Q: Which surface of the target does this antibody Fv cover? The target is a nonstructural protein from unclassified Microviridae.

Target sequence: MAIQQIYALRDIKVDAFNKPVLLQNRAVLERALIDAIHDEGNTISIHPEDFQAFHLGEYDESTGKITAKPAEHLFNLSDLGE

Starting design: VH: EVQLVESGGGLVQPGGSLRLSCAASGFTISNKFMHWVRQSPGKGLEWVARINTGSSYARYADSVKGRFTISADTSKNTAYLQMNSLRAEDTAIYYCSRLVRINGEYRSYWGQGTLVTVSS VL: DIQMTQSPILLSASVGDRVTITCRASQDITDILAWYQQRTNGSPRLLIYSASNLASGVPSRFSGSRSGTDFTLTISSLQPEDEADYYCQQYLRLPLTFGAGTKVEIK

In silico complex, binder last:
């Protein structure tokens, strides 16, 4: 069974969530965000202190079912390394 | 030819102050993360502080909070570390450094370091 | 804080030997680990990022691997210029933390 996790960044300046992404797990999310923070010219790398990472639910690839939950705060992007 | 050059180290008594500079060339420090990392014989490499030069948002190691202040002057393309209330355990070579990802590849830049000695 | 436990502290080997250095993270850091080389009187130089990716300009005799929270730097055939200190570093979370270092000496 292929269960994908639903993540989104919250932009605290506009009090809104960005477009969600489907990823295998939190480790894949952390890797993507670490790379994005270090990318030259990436918006996230300019103001990572404005973003928080949240878990929103799951997506079952075998059925197409989305199981949502209240947004769960995972970490602030300002707490990530370089 | 990206280059980082630290300066401002020296001998200082406990309780004293020093200001370190990190002059950057080959890139602009605007809206960049800049780090200070120190190295001592007893503790090895230790991260000290990080600044986002665009927002001035800064983070510090617990060992230096309240005593050290990281800052940047983008017009001089230079980052700074103001060190107050210095202790013997702050004796180290201080490096400024930057890790950046360009076209999917990470590159790391370090200066040559500047020595800070805190002793009576 | 994420503690990085590096071993051995000292490694003495001959030119041509295969050398391995290990580093263990105190919690899961995925593959967000770097290896640095520091020659005597030099500054740290990035060798490996993302646990296994070779940095630009680094000889192909250097490689990195990961098994869970255990990380390995390998030099396939030690050269005289590889005499240096080597450090692992996690860069997933602040504070950034380094291993204690491994001194590699040529016999």
């Amino acid at each position: 069974m292929a269960i994908q996790q639903i993540y989104a960044l919250r932009d605290i300046k506009v009090d809104a969530f960005n477009k969600p992404v489907l990823l295998q797990n939190r480790a894949v999310l952390e890797r993507a965000l670490i790379d994005a923070i270090h990318d030259e010219g990436n918006t996230i790398s300019i103001h990572p202190e404005d973003f928080q990472a949240f878990h929103l639910g799951e997506y079952d690839e075998s059925t197409g079912k989305i199981t949502a939950k209240p947004a769960e705060h995972l970490f602030n992007l300002s707490d990530l390394g370089e | 030819e990206v280059q980082l050059v630290e300066s401002g180290g020296g001998l200082v008594q406990p309780g004293g102050s020093l200001r370190l500079s990190c002059a950057a060339s080959g890139f602009t420090i605007s809206n960049k993360f800049m780090h200070w990392v120190r190295q001592s014989p007893g503790k090895g490499l230790e991260w000290v502080a990080r600044i986002n030069t665009g927002s001035s948002y800064a983070r510090y190691a617990d060992s230096v909070k309240g005593r050290f202040t990281i800052s940047a002057d983008t017009s001089k393309n230079t980052a700074y570390l103001q060190m107050n209330s210095l202790r013997a355990e702050d004796t180290a070579i201080y490096y400024c450094s930057r890790l950046v990802r360009i076209n999917g590849e990470y590159r790391s830049y370090w200066g040559q370091g500047t020595l800070v000695t805190v002793s009576s | 804080d994420i503690q990085m436990t590096q071993s051995p502290i000292l490694l003495s080997a001959s030119v041509g030997d295969r050398v391995t250095i290990t580093c263990r993270a105190s919690q899961d850091i995925t593959d967000i680990l770097a290896w640095y080389q520091q020659r005597t009187n030099g500054s740290p130089r990035l060798l490996i990022y993302s646990a296994s990716n070779l940095a630009s300009g680094v000889p192909s005799r250097f490689s990195g691997s990961r098994s869970g929270t255990d990380f390995t730097l390998t030099i396939s055939s030690l050269q005289p210029e590889d005499e240096a200190d080597y450090y692992c570093q996690q860069y997933l979370r602040l504070p950034l933390t380094f291993g204690a270092g491994t001194k590699v000496e040529i016999k």

A: It covers a largely acidic surface: the helical stretch from R26 to H38, loop residues D39 and E40, a patch around E49, and the tail from S78 to E82. Structures and binding changes alike are computed predictions, not laboratory measurements. Numbering runs sequentially along each chain, and antibody residues are always marked heavy or light.

Q: What does heavy N52A/S55K do?

A: Predicted affinity barely moves. Hydrogen bonds to the target's I46 backbone and E49 give way to heavy K55 resting against H47. The starting sequence remains the working design.

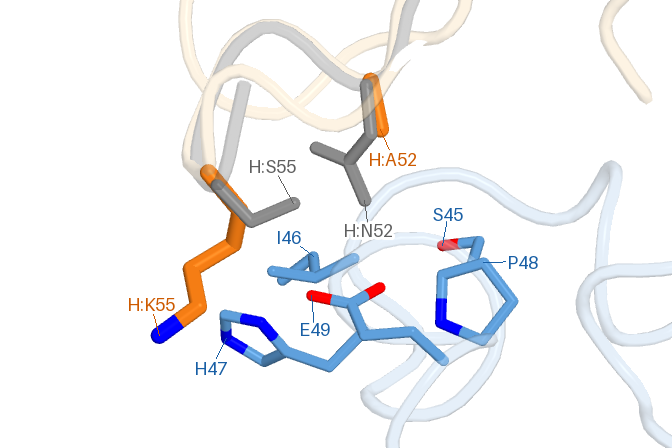
Heavy N52A/S55K near I46, H47 and E49, with old side chains gray, new ones orange and target residues blue. Here and below, any dashes link polar atoms that lie close in one sampled model; the description keeps to bonds found in a majority of the models.

Q: And heavy H35N with light Y91N?

A: The modelled interaction is about as strong, so neither is kept. Both asparagines hydrogen-bond to E82, but packing on I34 is lost, perhaps offsetting the gain.

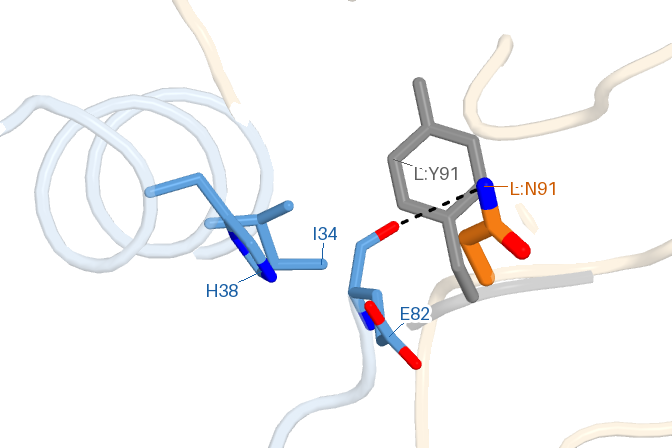
Light Y91N near target I34, H38 and E82.

Q: What if light Y91N accompanies heavy R101Q?

A: Predicted affinity falls. Heavy R101 normally lies against D35 and H38 and forms a salt bridge with D39. The mutant has no reliable pose, but since light Y91N was tolerated earlier, losing arginine is the likelier cause.

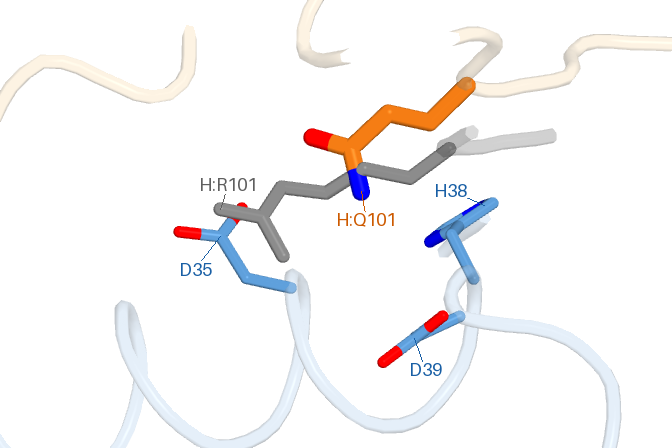
Heavy R101Q near target D35, H38 and D39.

Q: How about heavy Y106L with light S50Q/L96H?

A: This is expected to reduce affinity. Leucine cannot make heavy Y106's hydrogen bond to D35, and light L96 originally sits against G81, while light S50 only grazes R31. The mutant's placement is too uncertain to assign blame.

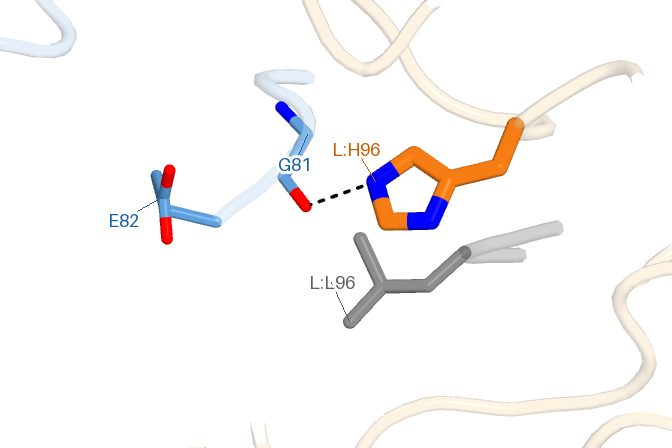
Light L96H near target G81 and E82.

Q: What comes of heavy K32P/S55R?

A: Predicted affinity holds level, and the working design stays. Heavy R55 gains salt bridges to E49 and D50 but approaches the positive K13, while proline gives up the bridge to E40. These effects may cancel.

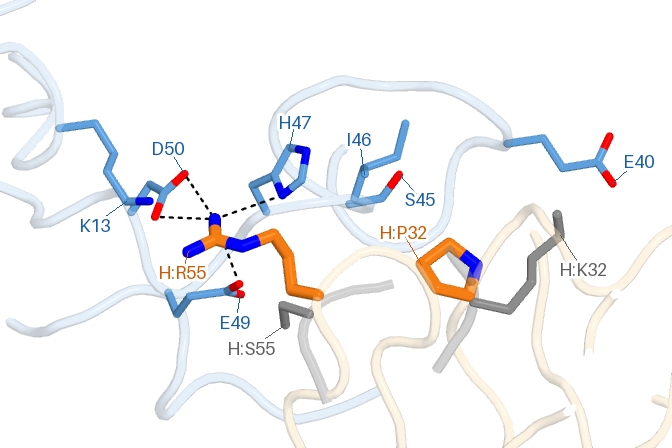
Heavy K32P/S55R near target K13, E40, E49 and D50.

Q: And heavy R101W/I102V with light L92V?

A: The modelled interaction gets much weaker, with no dependable pose. Tryptophan removes the charge facing D39, and valine shortens a side chain that touched E30 and I34. Either could matter; heavy I102 had no stable contact.

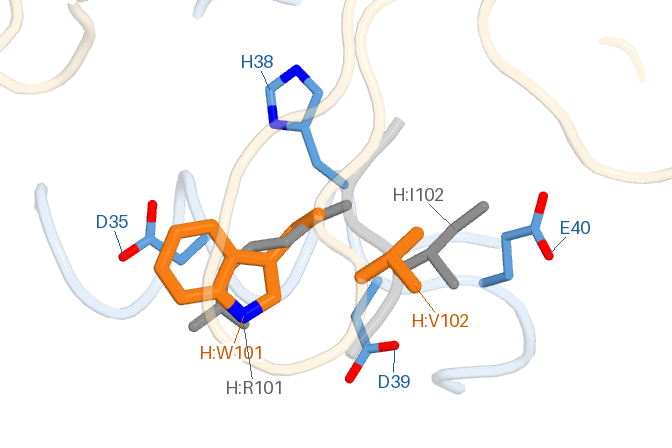
Heavy R101W/I102V near target D35, H38 and D39.

Q: What about heavy F33Y with light Y91K?

A: Predicted affinity rises, making this the working design. Heavy Y33 still packs against I37 and P48, while light K91 exchanges contact with I34 for packing on E82 and backbone hydrogen bonds with G81 and E82. Heavy R101 also gains a salt bridge to D35. A better hold on the tail may contribute.

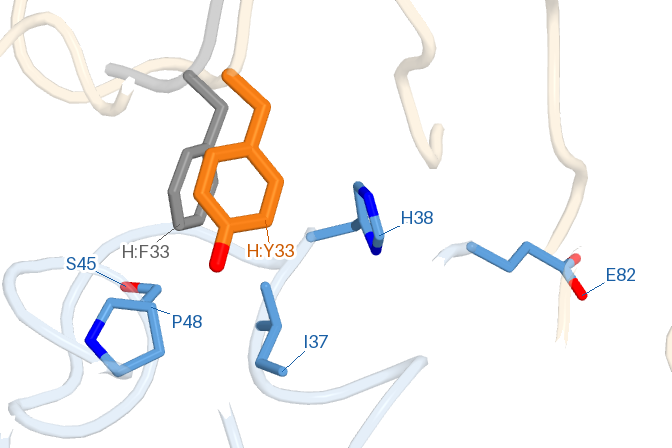
Heavy F33Y near target I37, P48 and E82.

Q: How does heavy R50L/L99K fare?

A: It is predicted to diminish binding sharply. Leucine cannot reproduce heavy R50's hydrogen bonds to the S78 and L80 backbone, and lysine puts a charge where heavy L99 met H38 and E82. Without a trustworthy pose, both explanations are tentative.

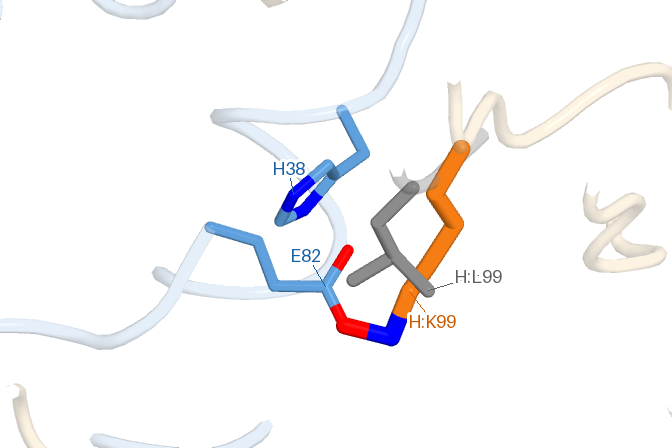
Heavy L99K near target H38 and E82.

Q: And heavy K32N with light L94H?

A: The modelled interaction weakens. The E40 salt bridge disappears, and light H94 hydrogen-bonds to E82 in place of the backbone link to D79, apparently a poor exchange.

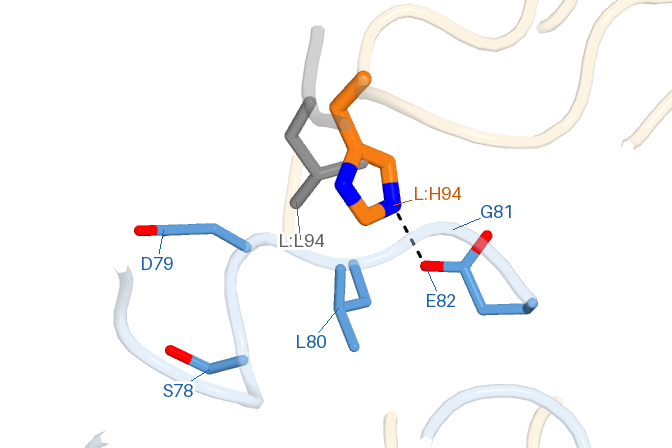
Light L94H near target D79, G81 and E82.

Q: What happens with heavy L99H/Y106W and light I32L?

A: They are predicted to boost binding and join the working design. Heavy H99 and heavy W106 both hydrogen-bond to E82, and the tryptophan keeps contact with H38, though tyrosine's bond to D35 goes. Light L32 retains R31 and E82 but leaves I34. Rings that donate hydrogen bonds plausibly suit the acidic tail, although no mutation is isolated.

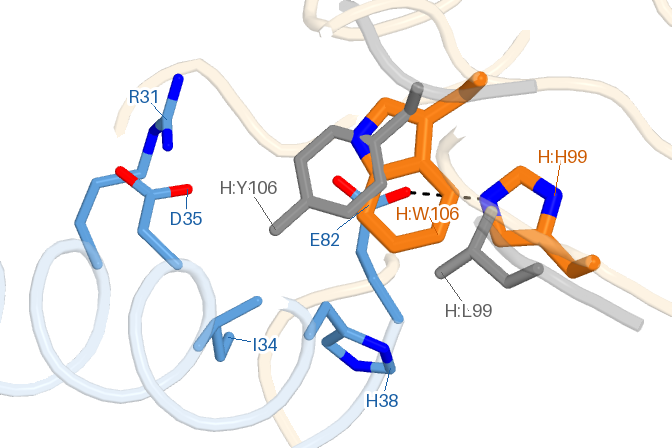
Heavy L99H/Y106W near target D35, H38 and E82.

Q: What about heavy H99R/W106R?

A: Predicted affinity falls steeply, despite new salt bridges to E82 and D35. Tryptophan's packing on H38 and E82 vanishes, heavy R106 nears the positive R31, and light K91 loses its backbone bond to E82. Charge seems a poor substitute for fit.

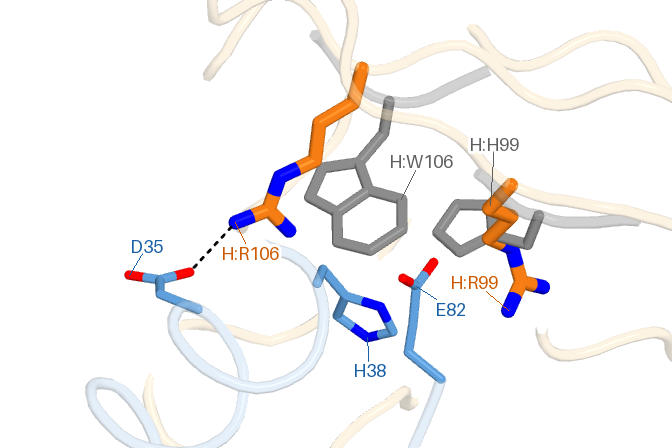
Heavy H99R/W106R near target D35, H38 and E82.

Q: And light K91R/L94F?

A: This is expected to reduce affinity greatly. Light R91 adds a salt bridge to E82, but light F94 lies across the tail without the D79 backbone bond, and heavy R50 loses its bonds to S78 and L80. The added bulk may displace the tail.

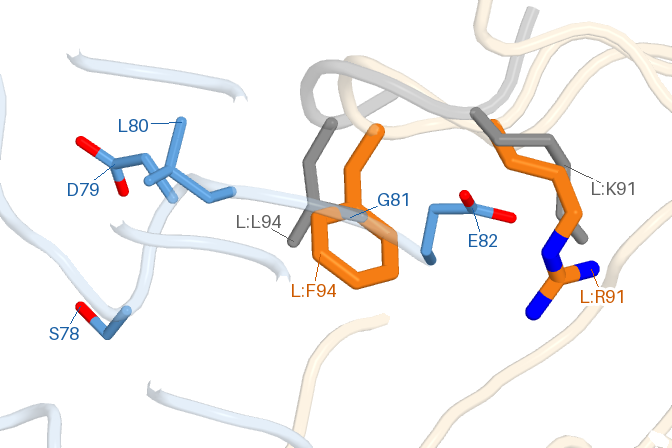
Light K91R/L94F near target S78 through E82.

Q: What does heavy Y33F with light K91Y do?

A: The modelled interaction gets far weaker. Restoring these starting residues broadens the packing at heavy position 33, yet light position 91 and heavy H99 lose hydrogen bonds to E82. Those bonds may matter more than the new contacts E82 makes with heavy H35 and heavy R50.

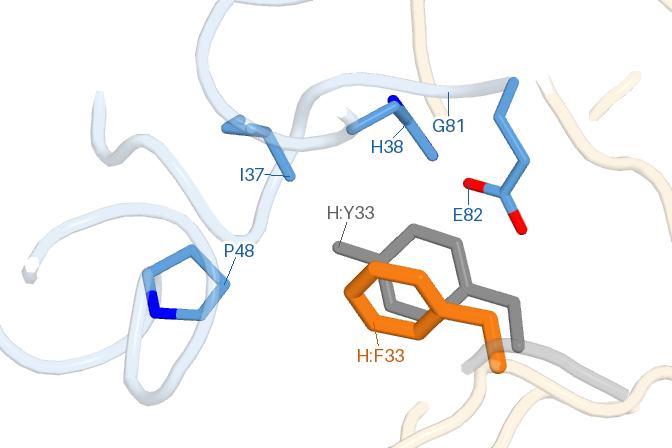
Heavy Y33F near target I37, H38, P48 and E82.

Q: How about heavy Y33S with light T30I/S50K?

A: Predicted affinity drops a long way. Light I30 still touches A27 and R31, and light K50 gains a salt bridge to D35. However, heavy S33 leaves H38 and heavy H99 lets go of E82, which may account for the loss.

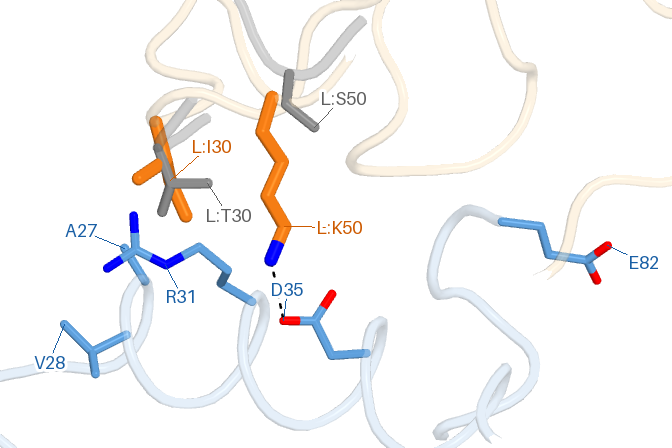
Light T30I/S50K near target A27, R31 and D35.

Q: And heavy Y33G/Y57D?

A: Expected affinity is essentially unchanged, and neither is kept. Packing on H38 and S78 is lost, while heavy D57 stays against E49. The contacts don't explain this tolerance, but a ring at heavy position 33 appears dispensable here.

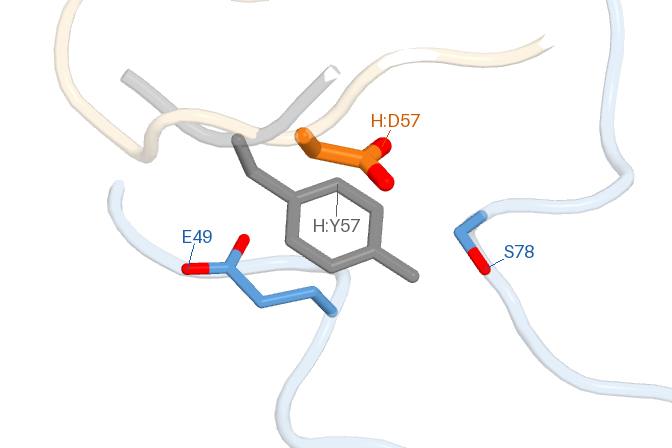
Heavy Y57D near target E49 and S78.

Q: What follows from heavy I29L with light D28V?

A: The pair is expected to enhance affinity and is carried forward. Neither new residue steadily touches the target, and light D28's contact with A27 goes. Elsewhere, heavy Y33 regains I37 and heavy N52 regains the I46 backbone, while light L32 leaves R31. The effect may be indirect.

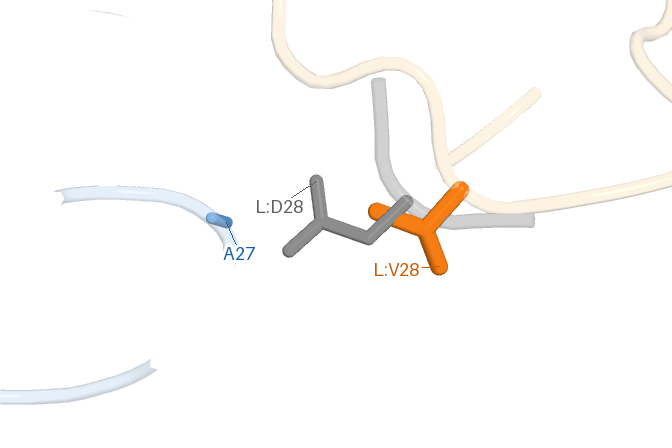
Light D28V near target A27.

Q: Which design comes out best overall?

A: It carries heavy I29L/F33Y/L99H/Y106W and light D28V/I32L/Y91K. Its predicted affinity is far above the start's, and its interface is modelled confidently.

Final design: VH: EVQLVESGGGLVQPGGSLRLSCAASGFTLSNKYMHWVRQSPGKGLEWVARINTGSSYARYADSVKGRFTISADTSKNTAYLQMNSLRAEDTAIYYCSRHVRINGEWRSYWGQGTLVTVSS VL: DIQMTQSPILLSASVGDRVTITCRASQVITDLLAWYQQRTNGSPRLLIYSASNLASGVPSRFSGSRSGTDFTLTISSLQPEDEADYYCQQKLRLPLTFGAGTKVEIK

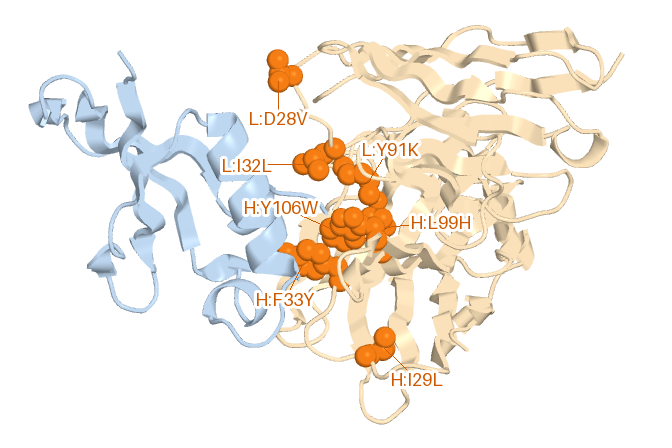
The whole final complex, with the target pale blue, the binder pale orange and side chains that differ from the start as orange spheres.

Q: So what does this target want from a binder?

A: The predictions favor a close fit around the tail. Heavy H99, heavy W106 and light K91 pack against E82, while light K91, light L92 and light L94 pair with the tail's backbone, which heavy R50 and heavy R59 also hydrogen-bond. They also favor matched charges: heavy R101 with D35 and D39, heavy K32 with E40, light D31 with R31, and light R93 with E30. Heavy positions 52, 55 and 57, near E49, seem more forgiving.

They disfavor mutants that remove heavy R50 or heavy R101, replace the ring at heavy 106, put lysine or arginine at heavy 99, or put a ring at light 94. Because the mutations come in groups, these preferences are inferences. Even on this acidic surface, extra salt bridges do not rescue predicted affinity when the hold on the tail is disturbed.